Editing an antibody Fv against a Campylobacter DUF2018 domain protein

The target is a DUF2018 domain protein from Campylobacter: MISAYANTIMSIVKDEKSIKKDALFKRMNMKESEFNESLGFLHEHAFIRLEAISDGLFEAIIVHYEGN

The starting Fv, with heavy and light chains each numbered sequentially: VH: EVQLVESGAEVKKPGASVKVSCKASGYTFTSYLMHWVRQAPGQRLEWMGWIRPIIGDAKYSQKFQDRVTITRDTSASTAYMELSSLRSEDTAIYYCARESRNSKLLSSGRGGSYLDYWGQGTLVTVSS VL: QSALTQPASVSGSPGQSITISCTGTSSDIGRYSYVSWFQQHPGKAPKLMLYDNRKRASGVSSRFSGSKSGNTASLTISGLQAEDEADYYCSSQLRGRIVVFGGGTKLTVL

This is the structural model for those sequences.
């Protein structure tokens, strides 16, 4: 069973196709621990893929939708 | 201890179907993807598809998508692969393999997934 | 369907080091790709040896090491032993959790 938090995150990522992890968290109304747990669930079950990127100054983590 | 136990060997005629089972134990079945990989005698490993057991959706290799169906029974902690319209070139050992991911990936965004545990393999022989 | 290129065979003597290559296109093995390596003895299922290009699976000897540069991944086995004689496969995971395998390399220990 997928939690309500995980489903909300997945819906946003599906619509965006790709979104920065920080931007995704800012759209949530949940504690950071709950967000990370839910994101970990989605990642573990292959609903999303994470990518570290750098533009020479900063690193960011991009959340990509990989659901069916 | 994690174990994946597959069903016994099968002998089939061309045009038939085969359904191989893979019973998981030692972990939470719904928390990990299950892949199917086959290996014809003397040949390379060939990816067939995966299932996401928590919701039961599957993705298939383009080569097999018209003939393969991957399913699961969560109450039995068992995945299934069914291959239809069998041909002699489908003679192979069929493996299930569990996909795992590094939990620290969330903080770094680095790392992928990997097939950490494999079933013992099921020989399917297709002979006319 | 794409496939990763491995040498068909390699050989070495006990105590030597050998390296097995695994080359793909940039879409199969690239900057952000993660390669796994599997050992397969005759009649047995593949066993995961390395993942994430260089990380050893649990219980795998430190004699096994891995690297990736450009579109080529490498498996190095140092201090060859008789039990290392097996087939070795690389794999890369593509978008959608699609897995592509190399053709396999037969390692003979003489």

Every structure and every change in binding described here comes from computational prediction, and none has been measured in the lab.

Variant 1. The edits are heavy R52M/I55S, both in CDR-H2. In the starting design, which serves as the current lead, heavy Arg52 hydrogen bonds to the backbone of target His45 and Ala46 and lies against target His45 and Phe47. Heavy Ile55 also rests on that phenylalanine. Incorporating R52M/I55S is predicted to reduce affinity sharply. The variant cannot be placed reliably on the target, so its contacts are unknown. Methionine cannot donate arginine's side-chain hydrogen bonds, and serine offers an aromatic ring little nonpolar surface, so either edit could be responsible. Neither is kept.

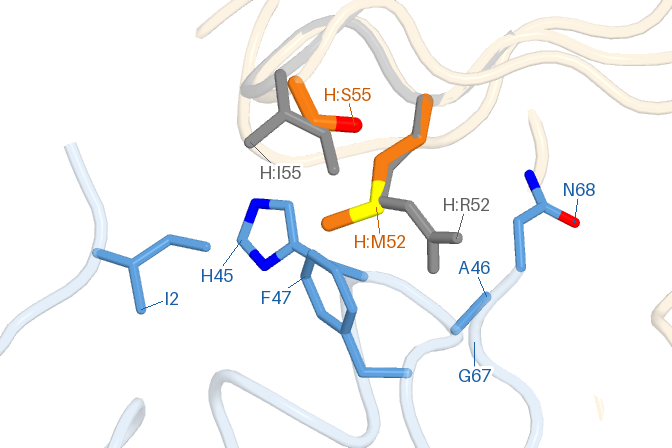
Heavy R52M/I55S, with the variant overlaid on the earlier design's pose, showing old side chains in gray, new ones in orange and target residues, including His45, Ala46 and Phe47, in blue. In every panel, a dashed line is a polar contact in that particular model; the discussion ignores those that don't recur across predictions.

Variant 2. The edit is light Y32W, in CDR-L1, where the tyrosine only grazes target Glu51 and Ala52. With the current lead as reference, predicted affinity following Y32W is roughly maintained. The larger indole ring settles against target Arg49, Glu51 and His64. These are polar neighbors, and the cost of shielding them from water may cancel the benefit of the added contact. The tyrosine stays.

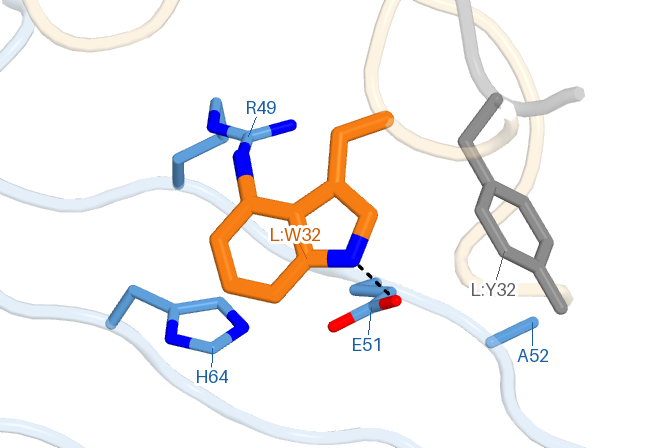
Light Y32W beside target Arg49, Glu51, Ala52 and His64.

Variant 3. The edits are heavy S107G/light G96I. Heavy Ser107, in CDR-H3, brushes target Ile61, while light Gly96, in CDR-L3, hydrogen bonds through its backbone to target Glu66. Following these edits, the binder is expected to bind the target more weakly. No dependable pose emerges to show why. A new glycine might loosen CDR-H3, or isoleucine, which branches close to the backbone, might strain CDR-L3, but the two effects cannot be separated. Both edits are dropped.

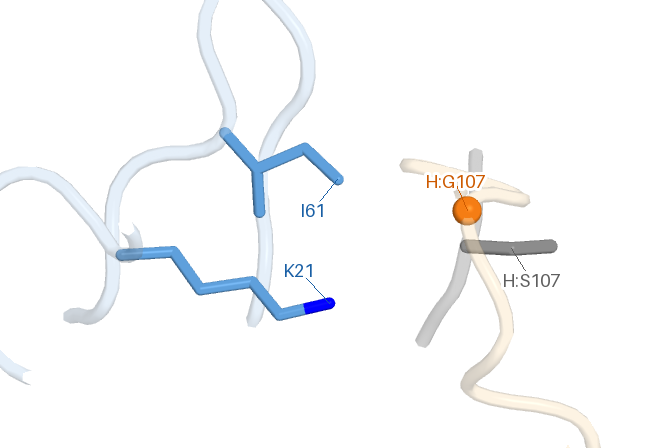
Heavy S107G with target Lys21 and Ile61.

Variant 4. The edit is light G96K, replacing the same glycine whose backbone bonds to target Glu66. The modelled complex with the G96K variant is tighter than that with the current lead. Light Lys96 keeps the backbone hydrogen bond and also lies against the glutamate. A flexible, positively charged side chain plausibly suits this acidic neighbor, although no salt bridge appears. The position evidently does not require glycine, so simply having a side chain here is unlikely to explain variant 3. G96K is carried forward.

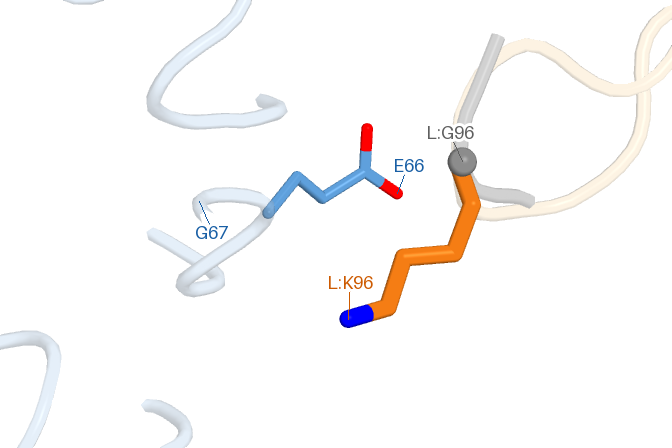
Light G96K next to target Glu66 and Gly67.

Variant 5. The edits are heavy S108N/light R95Q. Heavy Ser108, in CDR-H3, skims target Ala52 and Ile61. Light Arg95, in CDR-L3, sits against target Arg49 despite their shared positive charge. Incorporating this pair is predicted to reduce affinity. Heavy Asn108 makes the same faint contacts as the serine, and light Gln95 only just reaches target Arg49 and Glu66. Elsewhere in CDR-H3, heavy Leu106 loses its backbone hydrogen bond to target Lys21, heavy Gly109 loses its bond to the backbone of target Ala52, and heavy Arg110 lifts off that alanine. This suggests a shift in the loop that outweighs any relief of charge repulsion. The current lead stands.

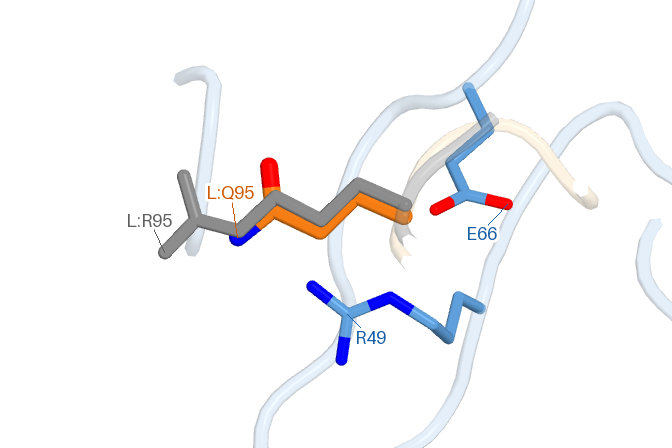
Light R95Q with target Arg49 and Glu66.

Variant 6. The edits are heavy R101V/light Q93E. Heavy Arg101, in CDR-H3, leans on target His43 and Glu44, while light Gln93, in CDR-L3, has no lasting contact with the target. Predicted affinity following these edits increases relative to the current lead. Heavy Val101 covers the same helical residues as the arginine did, light Glu93 stays out of contact, and heavy Ile54 no longer presses on target Phe47. A compact valine may fit the helix with less flexibility to lose on binding, but the glutamate could also contribute indirectly, so neither earns sole credit. Both join the current lead.

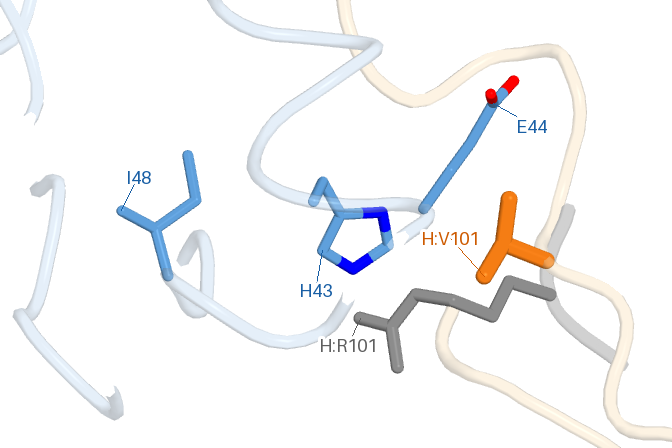
Heavy R101V beside target His43, Glu44 and Ile48.

Variant 7. The edits are heavy S31D/S103K. Heavy Ser31, in CDR-H1, makes glancing contact with target Glu44 and His45, and heavy Ser103, in CDR-H3, has no consistent partner on the target. Following S31D/S103K, the binder is predicted to bind more strongly. Heavy Asp31 touches the same residues just as lightly, and heavy Lys103 gains no partner, so the contacts do not explain the result. Longer-range electrostatics or altered loop preferences are possibilities. The edits are carried forward together.

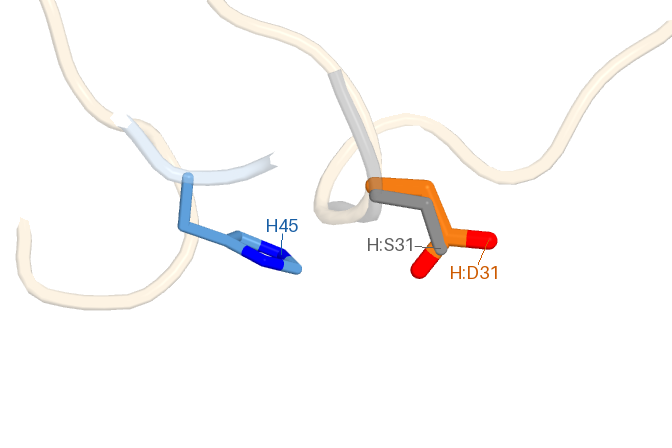
Heavy S31D near target His45.

Variant 8. The edit is light Y32D. In the current lead, this tyrosine lies just within reach of target Ala52 and Ile53. The complex with the Y32D variant is computed to be about as tight as that with the current lead. Light Asp32 brings a negative charge near target Glu51 with no evident penalty. Since tryptophan also makes little difference, this position probably lies at the rim of the interface, where water can screen charges. The edit is not adopted.

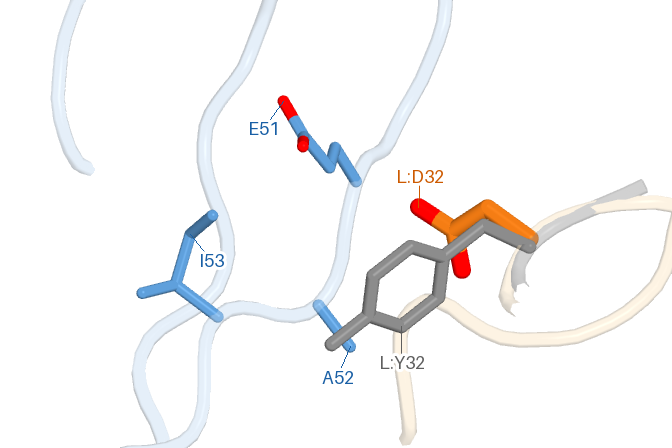
Light Y32D with target Glu51, Ala52 and Ile53.

Variant 9. The edit is light D28V, at a CDR-L1 aspartate that does not regularly meet the target. Incorporating D28V is not expected to alter affinity appreciably. The valine likewise stays clear of the target, which is probably why trading a charge for a nonpolar group matters so little. The aspartate remains.

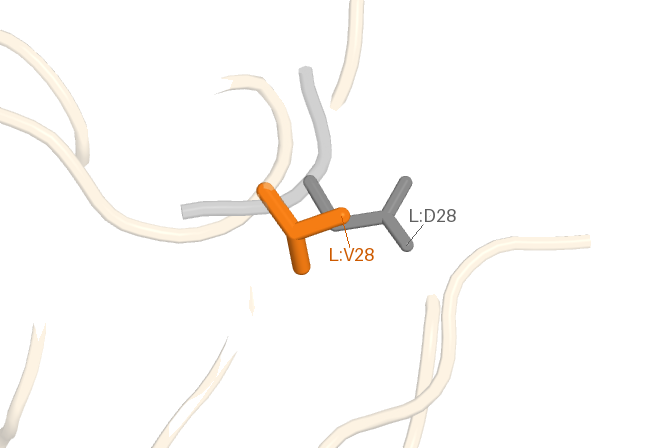
Light D28V, with no target residue near enough to be drawn.

Variant 10. The edit is light R95Q, this time alone. Light Arg95 still rests against the like-charged target Arg49. Compared with the current lead, modelled affinity following R95Q is essentially maintained. Light Gln95 keeps contact with the target arginine while removing the charge pairing, so that repulsion seems to cost little. This points toward heavy S108N as the trouble in variant 5, although the lead has changed since then and the comparison is imperfect. The current lead is unchanged.

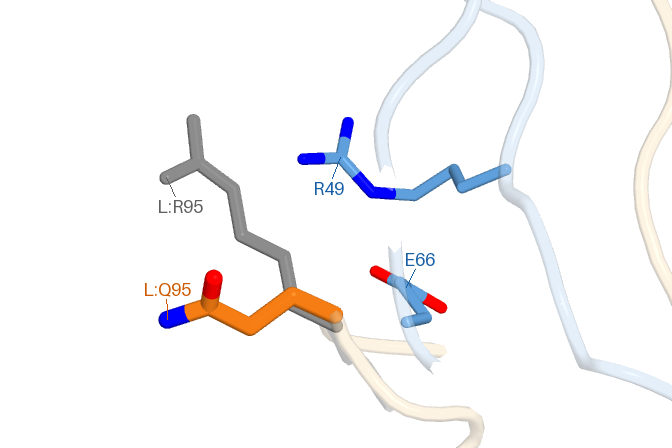
Light R95Q alongside target Arg49 and Glu66.

Variant 11. The edits are heavy L33V/R110H. Heavy Leu33, in CDR-H1, nestles against target His45 and Ala46. Heavy Arg110, in CDR-H3, lies on target Ala52 and forms a salt bridge with target Glu59. Following L33V/R110H, the binder is predicted to bind far more weakly. The shorter heavy Val33 retains target His45 but not Ala46, and heavy His110 holds no stable contact. Light Tyr32 now meets target Ile53, while light Arg95 comes away from target Arg49. Histidine is shorter than arginine and mostly uncharged, making it an unlikely substitute in a salt bridge, but the lost leucine contact may matter as well. Both edits are discarded.

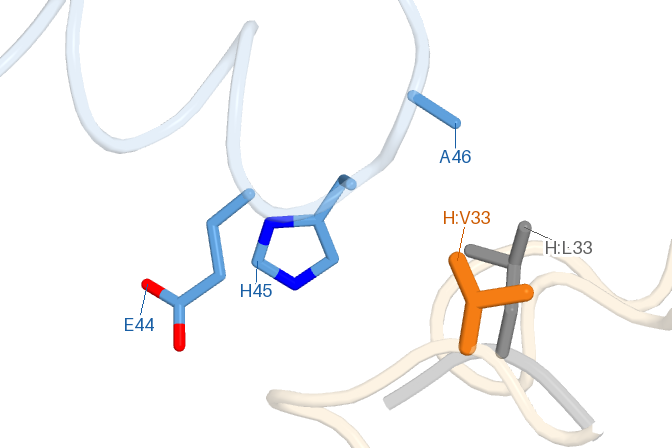
Heavy L33V with target Glu44, His45 and Ala46.

Variant 12. The edits are heavy D57E/G109R. Heavy Asp57, in CDR-H2, hydrogen bonds to target Asn68, and heavy Gly109, in CDR-H3, passes lightly over target Leu50, Glu51, Ala52 and Ile61. The modelled complex with this variant is much less tight than that with the current lead. Heavy Glu57 still touches target Asn68 but without the hydrogen bond, and heavy Arg109 finds no steady partner. Glutamate's extra carbon may spoil the bond geometry, and arginine may be too bulky where the loop approaches the target's strands. Their shares of the loss are unknown, and neither is kept.

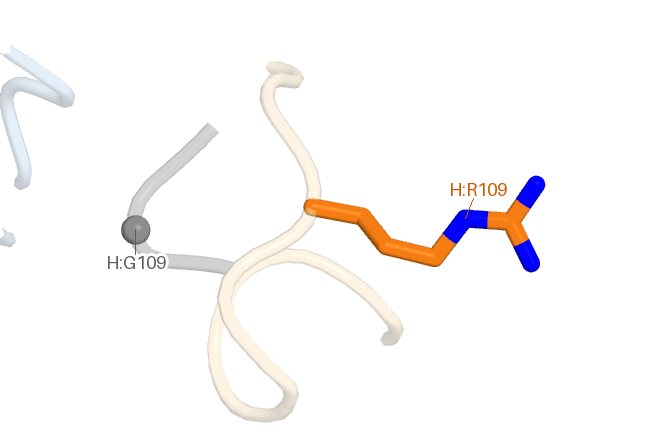
Heavy G109R, with the old binder overlaid on the new pose and no target residue close enough to be drawn.

Variant 13. The edit is heavy L33F, at the leucine that sits against target His45 and Ala46. Incorporating L33F is predicted to reduce affinity greatly. Phenylalanine touches the same residues, but hydrogen bonds disappear around it: from the heavy Thr30 backbone to target His45, from the light Lys96 backbone to target Glu66, and from light Arg97 to the backbone of target Ile48. The larger ring probably wedges the surfaces out of alignment, showing how an edit can preserve its own contacts while disturbing others. Leucine stays.

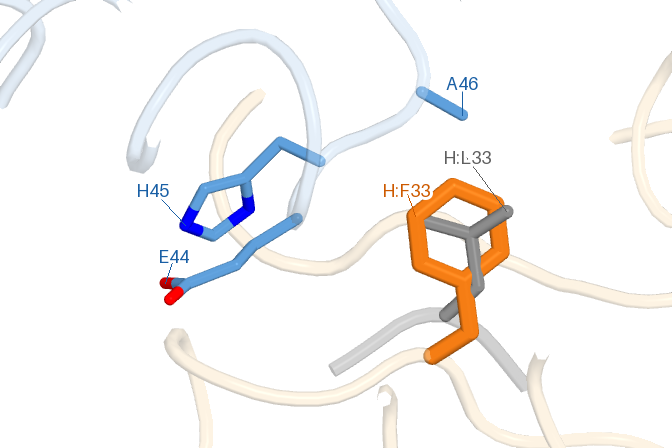
Heavy L33F beside target Glu44, His45 and Ala46.

Variant 14. The edits are heavy L105Y/light K96R. In the current lead, heavy Leu105 in CDR-H3 has no persistent target contact, while light Lys96 lies against target Glu66 and bonds to it through the backbone. Computed affinity following these edits stays about level with the current lead. Heavy Tyr105 reaches target His43 and Leu50, light Arg96 reproduces the lysine's contacts, and heavy Gly109 regains its backbone bond to target Ala52. The added contacts bring no clear benefit, perhaps because holding the loop in place has its own cost. Neither edit is taken up.

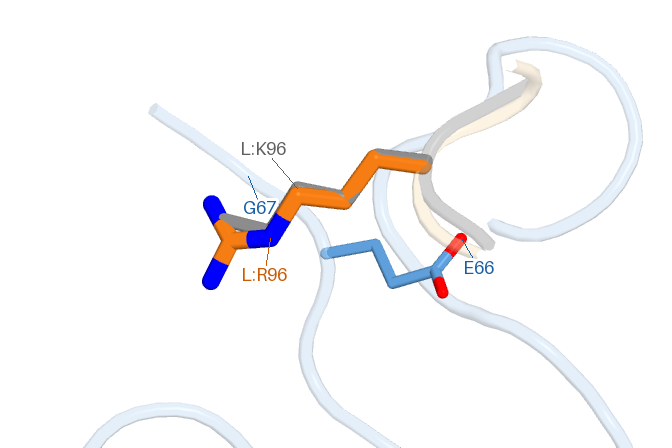
Light K96R next to target Glu66 and Gly67.

Variant 15. The edit is heavy R52Q, at the arginine that bonds to the backbone of target His45 and Ala46 and rests on target His45 and Phe47. Following R52Q, the binder is expected to bind much more weakly. Heavy Gln52 still lies against the histidine and phenylalanine, and heavy Trp50 gains contact with target Ala46, but the hydrogen bonds are gone. Arginine's reach and charged donor group therefore seem to be what matters, which also fits the loss seen with the methionine-containing variant 1. The edit is rejected.

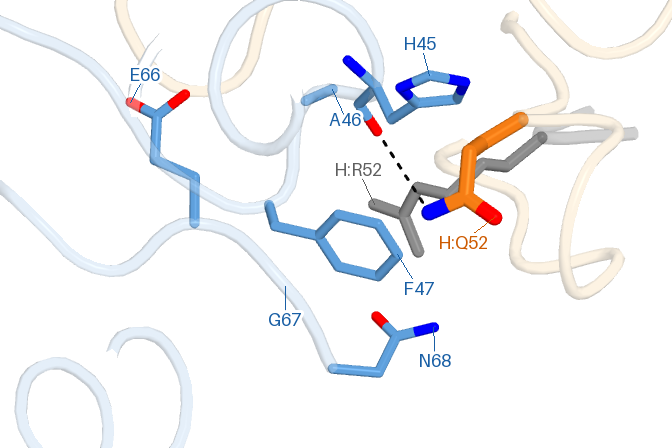
Heavy R52Q among target His45, Ala46, Phe47, Glu66, Gly67 and Asn68.

The best design overall is variant 7, which carries heavy S31D/R101V/S103K and light Q93E/G96K. It is predicted to bind far more strongly than the starting design, with moderate confidence in the modelled interface.

Its sequence is: VH: EVQLVESGAEVKKPGASVKVSCKASGYTFTDYLMHWVRQAPGQRLEWMGWIRPIIGDAKYSQKFQDRVTITRDTSASTAYMELSSLRSEDTAIYYCARESVNKKLLSSGRGGSYLDYWGQGTLVTVSS VL: QSALTQPASVSGSPGQSITISCTGTSSDIGRYSYVSWFQQHPGKAPKLMLYDNRKRASGVSSRFSGSKSGNTASLTISGLQAEDEADYYCSSELRKRIVVFGGGTKLTVL

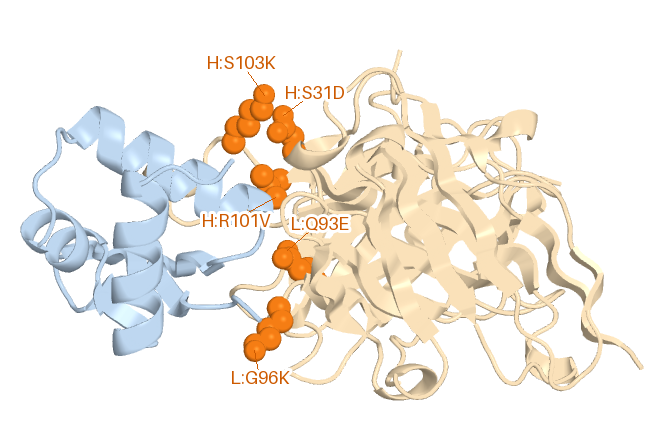
The whole final complex, with the target in pale blue, the binder in pale orange and side chains that differ from the start as orange spheres.

The predictions favor a binder that fits closely around target His45, Ala46 and Phe47, where a helix gives way to a loop. The clearest preferences are arginine at heavy 52, to hydrogen bond to the target backbone, and a medium-sized aliphatic side chain, leucine, at heavy 33. Around them, the backbone of heavy Thr30 bonds to target His45, heavy Ile54 and Ile55 supply nonpolar contact, and light Arg97 bonds to the backbone of target His43 and Ile48, though none of these is tested alone.

Paired edits suggest also keeping heavy Arg110 for its salt bridge to target Glu59, heavy Asp57 for its hydrogen bond to target Asn68, and the small residues at heavy 107 to 109. The one predicted gain traced to a single edit is lysine at light 96, beside target Glu66, where arginine also appears acceptable. Valine at heavy 101 is favored together with light Glu93, as is heavy Asp31 together with heavy Lys103.

Light 28, 32 and 95 tolerate the substitutions tried but offer no predicted gain. What the predictions discourage is replacing heavy Arg52, changing the size of heavy Leu33, or giving up well-placed hydrogen bonds and salt bridges for side chains that merely touch the target.